Design review of an antibody Fv against a GntR-type HTH protein

The starting design was an antibody Fv that sat mainly on two helices and the adjoining loops of an HTH gntR-type domain-containing protein from Nocardiopsis ansamitocini. All structures and binding outcomes described here were computed, and none was measured.

Target sequence: MVSGAPIAVSSPGGTDALTGRLKGWSAGPGALYRKLAAALARLVEEGSLAKGERLPSERVLATALGISRTTVVAAYNELRAAGVLDGRKGSGARVDRHR

Starting design: VH: QVQLVQSGAEVKKPGSSVKVSCKASGGTLTNSIVSWVRQAPGQGLEWMGWILPTIRYTNYAQKFQGRVIITADESSNTAYMELNSLKSEDTAVYYCAKGPNYNGYSSGYYDRLILDIWGQGTMVTVSS VL: DIVLTQTPLSLPVSLGDQASISCRSSQSLLDSNGNNYLHWYLQKPGQSPKLLIYKASNRASGVPDRFSGSGSGTDFTLKISRVEAEDLGVYFCSQSYSSRTVTFGAGTKLELK

Predicted complex (target, then binder):
């Protein structure tokens, strides 16, 4: 399995890999932030995003996906509430290490 | 004040399934984690799993994996727990419980699994 | 799995006594930010559990100040400075450290002598 390969997702090159893995994420009905959050959670559950891996900042991902920053902020908030991302103050957008 | 009201008691035969409802009033379930906990007669508390209703993200205790299905319906502000392949050992009071409301950069995301508000409980009796 | 061991399992008291209940965790519940993810609940006879103390030492809303929690890491204590009749019931400790699961101690029954 190549899941968890050391691609720094927060870097521009890592962001391209992430957007490729999100292909089709916005399809179907429903709010964009919920669809984005669900897609990212799936990547974590599948092992495509490793424990402790840093996701791009909200601004960087928003630009890469062509959506508002507010949408990405809301999606990351759902992931923190689900314990997929570390919700601790100052943790940024980091996949929870204690999965 | 948020209140959680659960469906009424049920008597079931071994091998059947039960689905317990948990309806919120005075607030919404969508901005919190909803957990299910059971208590067999004379016994302690046993966590079964939880759901984040907004994205239907679930996590189940290993013991119940494959037998429990937790769902939520935003339009009715109701969460559900379904337990399949019932055995006499599943005789218990089943509680839903709600965690605190969350926000995006909350330093208390671990607090989301604090069981702040509890339903009244639903007795499920499994007997032949 | 994180195992929580409560002692004693039964605590007979007279009204007005001080009571002390212990919860020991099989692993540390202290995170890198200094938070202990250990919580206390009271279940009175015939009632649902109610939250008393969260994150080791913080009283939930409406909980009298005769209840106090202390401890860190693996060892935690709930104290009641003067037991009242409304305090009788079963006390459970619980952990949420793993961010995905909840576990409970076996409970301590606070009851009249």

Residues are numbered sequentially along each chain, without an antibody numbering scheme. Heavy-chain W50 and L52 covered target A82, I55 lay against target R34 and A37, and Y57 hydrogen-bonded to target E45. Heavy-chain T54 and Y102 both bonded to target E78, while heavy-chain framework residue E74 formed a salt bridge with target R34. The light chain reached target E45, R88, D96 and R99. Each step was made from, and compared with, the baseline, meaning the best design so far.

Step 1 combined heavy-chain S107→F with light-chain S99→Y. S107 had no steady target contact, and S99 hydrogen-bonded to target D96. Computed binding went down. F107 found no partner, and Y99 only brushed target D96, H98 and R99, suggesting that a polar contact had been traded for little useful packing.

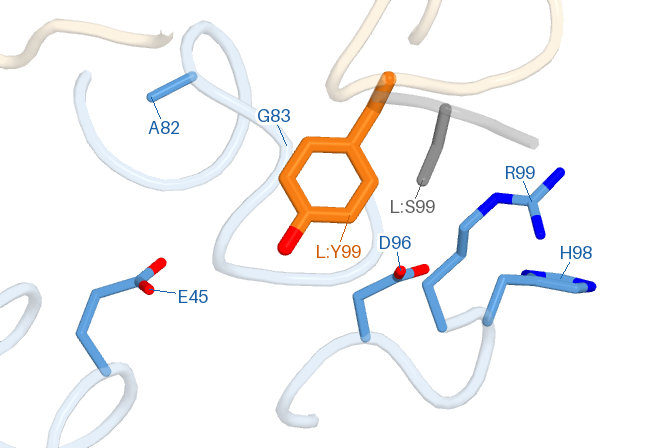
Light-chain S99→Y near target D96, H98 and R99, with the old side chain gray, the new one orange and target residues blue. The close-ups each come from a single predicted structure, whose polar contacts are dashed; the text goes by what most predictions agree on, which may be fewer bonds.

Step 2 made heavy-chain Y105→F and R112→K. Y105 rested on target V73, while R112 touched target A81 and bonded to its backbone. The pair was disfavored by the calculation. F105 moved to target T70 and A74, and K112 touched A81 without the bond. Hydrogen bonds from heavy-chain T54 to target E78 and light-chain S99 to target D96 also disappeared, so the cost may have been partly indirect.

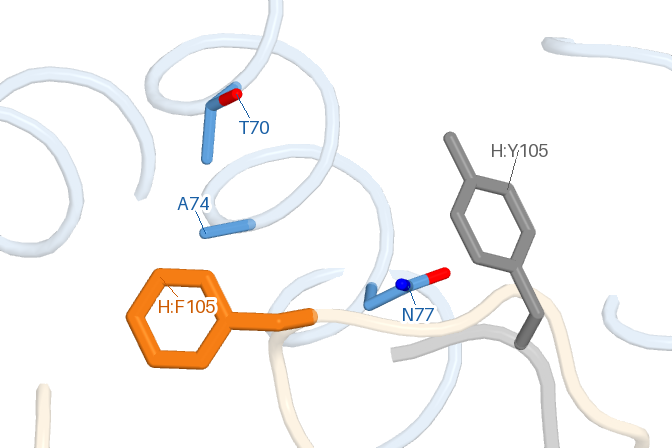
Heavy-chain Y105→F near target T70, A74 and N77, with the old binder laid onto the new pose.

In step 3, heavy-chain I33→F and S106→E replaced an isoleucine that grazed target A81 and a serine without steady contact. The modelled interaction got much weaker. F33 pressed against target A81 and A82, E106 stayed unengaged, and the pose shifted, breaking the bond from heavy-chain T54 to target E78. A rigid ring may have fitted poorly here, although its effect was not isolated.

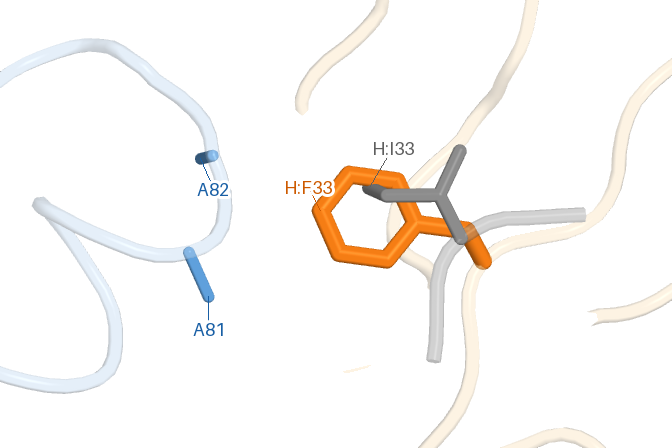
Heavy-chain I33→F beside target A81 and A82.

Step 4 paired heavy-chain S107→N with light-chain Y97→N, at positions that made no lasting contact with the target. Computed binding fell sharply. N107 remained free, and N97 only skimmed target H98. The contacts did not explain this result.

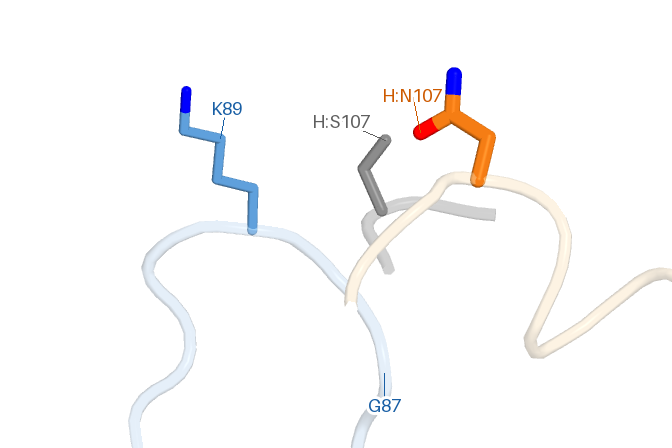
Heavy-chain S107→N with target G87 and K89.

Step 5 tried heavy-chain Y57→L and Y105→N. Y57 lay across target A41, E45, A82 and V84 and bonded to E45, while Y105 touched target V73. The replacements were predicted to weaken binding. L57 kept only A41, and N105 had no steady contact. Leucine lacks tyrosine's broad ring and hydroxyl, which probably contributed to the loss.

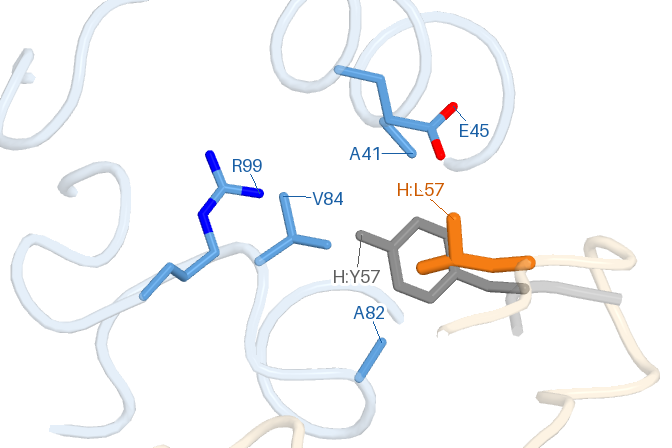
Heavy-chain Y57→L among target A41, E45, A82 and V84.

Step 6 brought together heavy-chain Y102→E and light-chain N33→L. Y102 bonded to target E78 and rested against it and A81, whereas N33 barely reached target R88. The calculation strongly disfavored the variant and could not place it reliably. One plausible cause was a negative charge introduced beside E78, where there had been a hydrogen-bond donor.

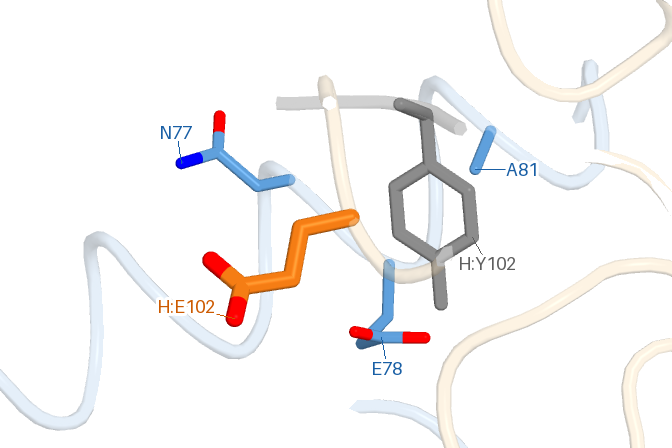
Heavy-chain Y102→E near target N77, E78 and A81.

Step 7 combined heavy-chain Y57→L with Y109→H. Y57 occupied the patch around target E45, and Y109 lay on target G87 and R88. The modelled interaction got weaker. L57 again touched only target A41, and H109 just grazed G87. Both replacements gave up contact, so either could have been responsible.

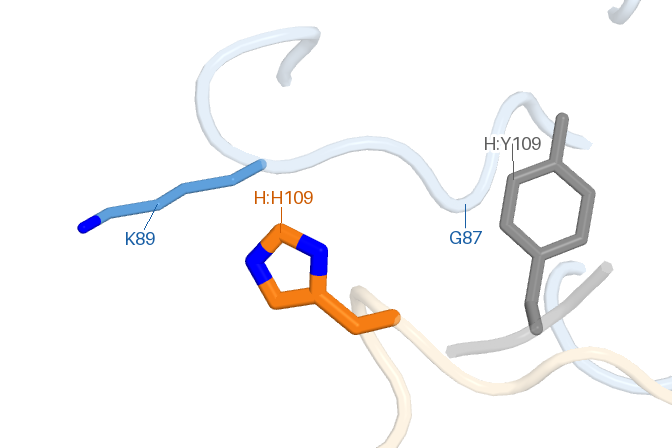
Heavy-chain Y109→H near target G87 and K89, with the old binder laid onto the new pose.

Step 8 made heavy-chain T54→I and S107→R. T54 touched target Y33, R34 and E78 and bonded to E78, while S107 had no regular partner. Computed binding dropped steeply, and no dependable pose emerged. Isoleucine cannot supply threonine's hydrogen bond, and arginine may have been unwelcome near the target's basic loop at R88 and K89.

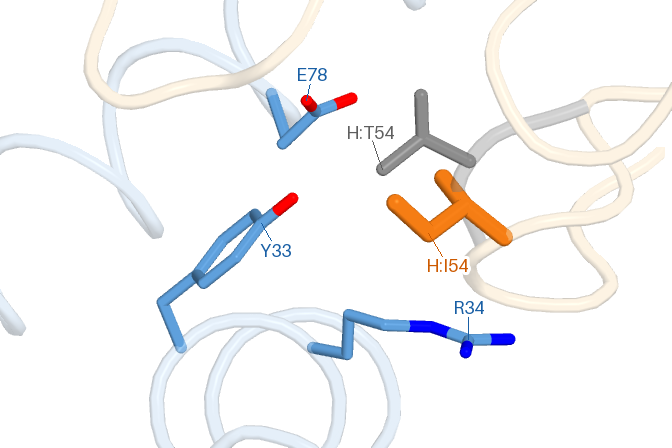
Heavy-chain T54→I beside target Y33, R34 and E78.

Step 9 paired heavy-chain R112→L with light-chain D31→S. R112 touched target A81 and bonded to its backbone, and D31 brushed target R88. The pair was predicted to strengthen binding, and both replacements entered the baseline. L112 stayed against A81 without the bond, while S31 had no steady contact. The pose shifted, bringing heavy-chain S106 onto target A81 and light-chain R100 onto target G83, and releasing contacts with target V73, G87 and D96. Leucine may have suited the nonpolar alanine better, though neither replacement was tested alone.

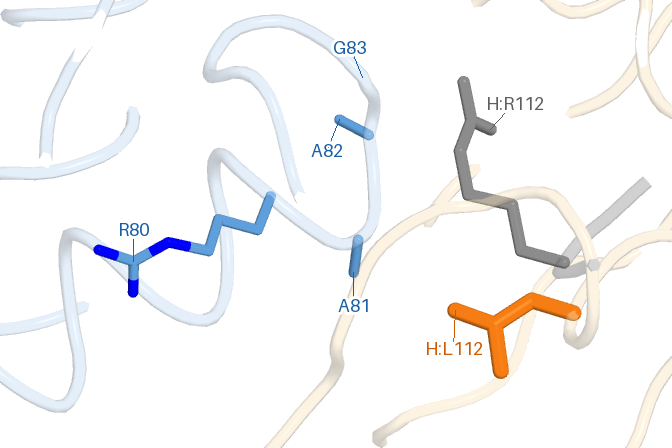
Heavy-chain R112→L near target R80, A81, A82 and G83.

Step 10 tried heavy-chain I55→V and Y105→F. In this baseline, I55 lay against target R34, A37 and E78, and Y105 skimmed target N77, R80 and G87. The modelled interaction became far weaker, with the binder's placement uncertain. The shorter valine may have left a gap against the helices, but the missing tyrosine hydroxyl could also have mattered.

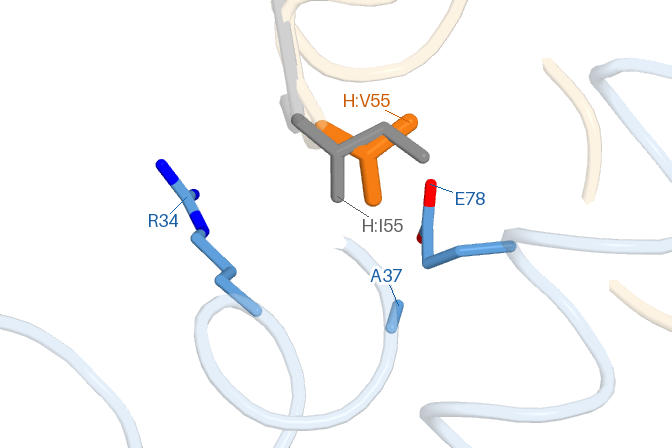
Heavy-chain I55→V near target R34, A37 and E78, with the variant laid onto the earlier design's pose.

Step 11 made heavy-chain I33→R and Y110→F. I33 only grazed target A81, and Y110 had no steady contact. Computed binding went up, and both replacements were carried forward. R33 hydrogen-bonded to the backbone of A81, and F110 settled on target G87 and R88. Heavy-chain Y109 gained a bond to target N77 and contact with R80 and A81, as heavy-chain S106 let go of N77 and A81. A flexible donor probably suited the backbone carbonyl near the helix end, but the rearranged aromatic rings could equally have supplied the gain.

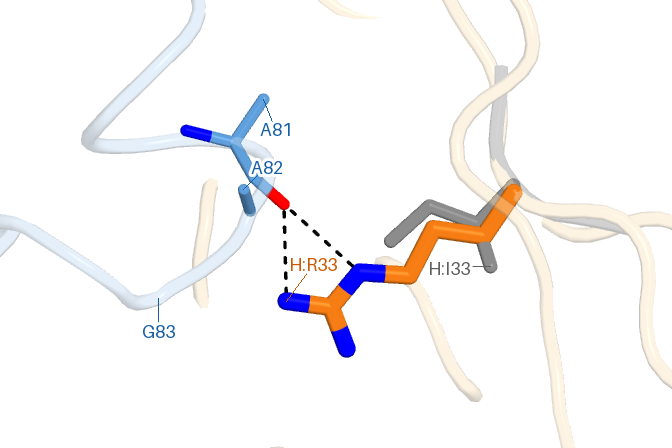
Heavy-chain I33→R beside target A81, A82 and G83.

Step 12 combined heavy-chain I55→V with Y102→Q. I55 touched target R34 and A37, while Y102 still bonded to target E78 and leaned on A81. The variant was heavily disfavored by the calculation, which gave no trustworthy pose. Reduced nonpolar contact at both positions was a possible cause.

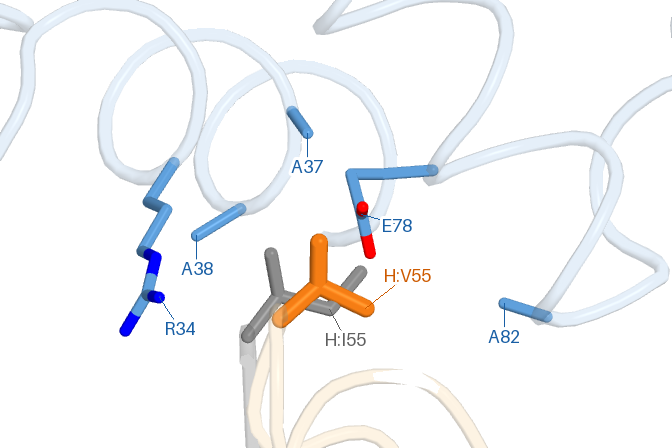
Heavy-chain I55→V near target R34, A37 and A38, with the variant laid onto the earlier design's pose.

In step 13, the replacements were heavy-chain Y109→F and F110→L. Y109 bonded to target N77 and lay on R80 and A81, and F110 covered target G87 and R88. Computed binding went down sharply. Both new side chains kept the same neighbors, but the bond to N77 was gone. This suggested that the hydroxyl at 109, the flat ring at 110, or both mattered beyond simply filling space.

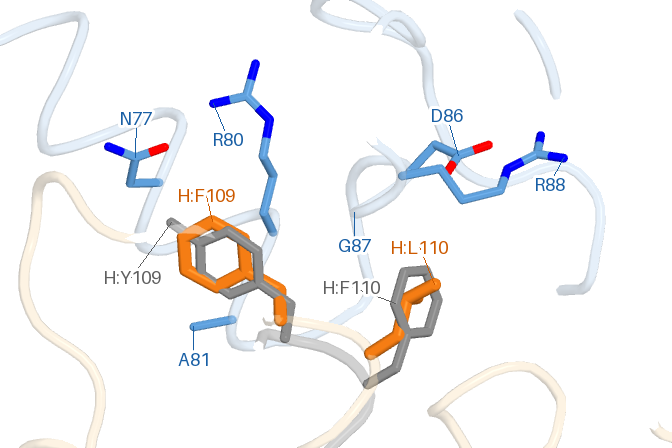
Heavy-chain Y109→F and F110→L with target N77, R80, A81, G87 and R88.

Step 14 paired heavy-chain L112→N with light-chain S32→R. L112 rested on target A81, and S32 by now only brushed target R88. The pair was predicted to weaken binding greatly. N112 bonded to the backbone of A81, R32 lay against the similarly charged R88, and heavy-chain T54 lost its bond to target E78. Repulsion and lost contacts probably outweighed the new bond.

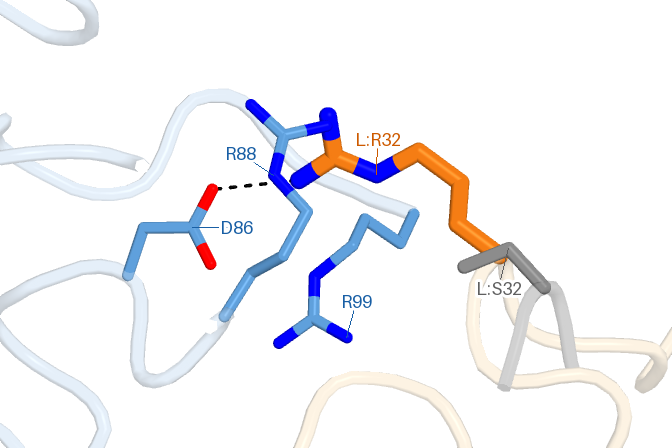
Light-chain S32→R near target D86, R88 and R99.

Step 15 made heavy-chain T54→S and L112→D. T54 touched target R34 and bonded to E78, while L112 sat on target A81. The modelled interaction got much weaker, and the pose could not be assigned with confidence. Serine retains a hydroxyl, so likely costs were the loss of threonine's methyl group and a carboxylate placed against alanine and nearby backbone carbonyls.

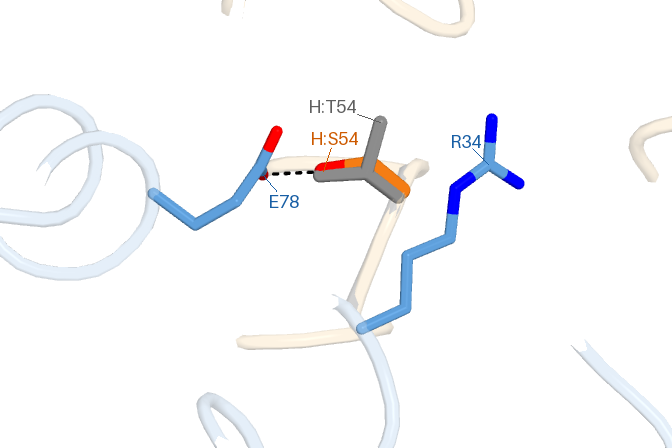
Heavy-chain T54→S beside target R34 and E78.

Step 16 combined heavy-chain Y109→M with light-chain R100→G. Y109 engaged target N77, R80 and A81, and R100 stood near the like charge of target R99. The calculation strongly disfavored the pair and left its placement unresolved. Any relief of repulsion may have been outweighed by losing the tyrosine's ring and hydroxyl, or by glycine loosening the light-chain loop.

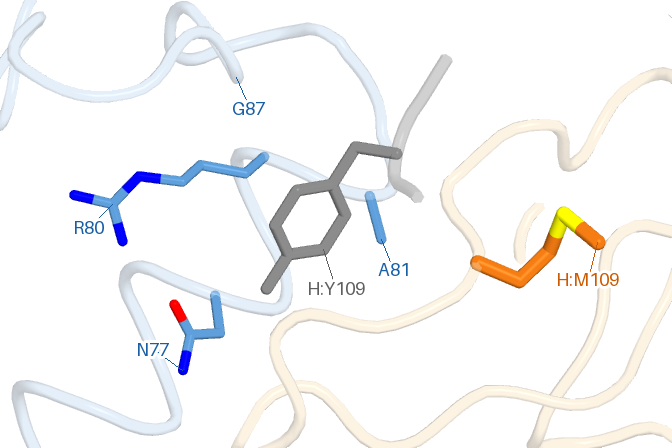
Heavy-chain Y109→M near target N77, R80 and A81, with the variant laid onto the earlier design's pose.

Step 17 tried heavy-chain L52→P and Y109→E. L52 covered target A81 and A82, and Y109 held target N77, R80 and A81. Computed binding fell steeply. P52 kept only A82, E109 had no steady contact, and the pose shifted, taking heavy-chain I55 off target R34 and A37. Proline may have distorted its loop while glutamate forfeited the aromatic packing.

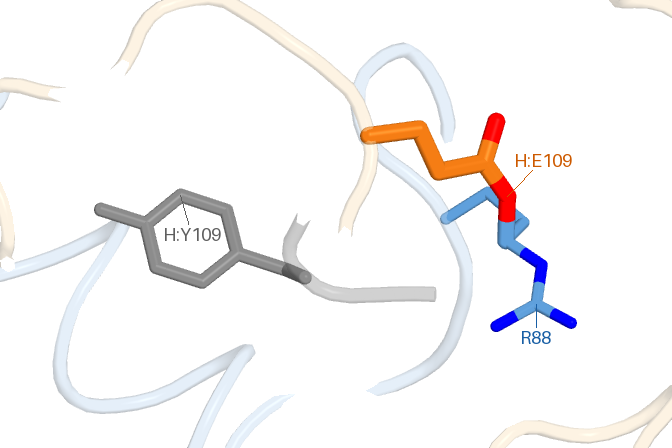
Heavy-chain Y109→E with target R88, with the old binder laid onto the new pose.

The best design was the baseline from step 11, carrying heavy-chain I33→R, Y110→F and R112→L and light-chain D31→S. Its predicted binding was far stronger than that of the starting design, and its interface was modelled with confidence.

Final design: VH: QVQLVQSGAEVKKPGSSVKVSCKASGGTLTNSRVSWVRQAPGQGLEWMGWILPTIRYTNYAQKFQGRVIITADESSNTAYMELNSLKSEDTAVYYCAKGPNYNGYSSGYFDLLILDIWGQGTMVTVSS VL: DIVLTQTPLSLPVSLGDQASISCRSSQSLLSSNGNNYLHWYLQKPGQSPKLLIYKASNRASGVPDRFSGSGSGTDFTLKISRVEAEDLGVYFCSQSYSSRTVTFGAGTKLELK

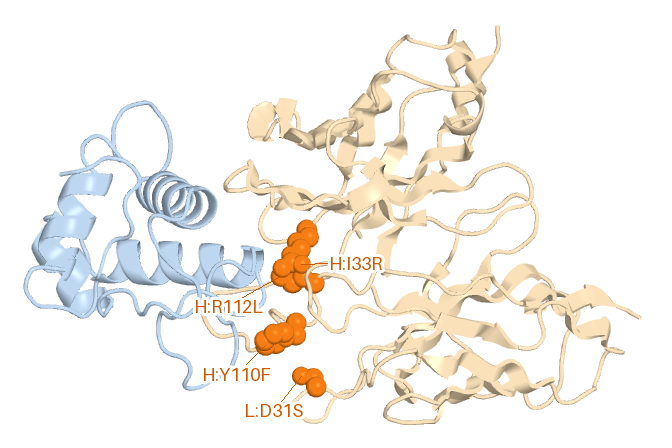
The whole final complex, with the target pale blue, the binder pale orange and side chains that differ from the start as orange spheres.

The predictions favored a heavy-chain interface built around target A81 and A82. Nonpolar heavy-chain W50, L52 and L112 covered these alanines, and heavy-chain R33 donated a hydrogen bond to the A81 backbone. Around that center, the favored design used heavy-chain side chains that both packed and offered a hydroxyl: T54 and Y102 for target E78, Y57 for target E45 and R99, and Y109 for target N77. It also kept heavy-chain I55 against target R34 and A37, acidic heavy-chain E74 paired with target R34, and the ring of heavy-chain F110 on target G87 and R88.

Because replacements came in pairs, these preferences remain inferences. The predictions argued against shrinking heavy-chain positions 52, 54 or 55, removing the hydroxyl at 54, replacing the tyrosines at 57, 102 or 109, or putting phenylalanine at 33, leucine at 110, or asparagine or aspartate at 112. They also disfavored variants that introduced an acid beside target E78 or a base beside target R88.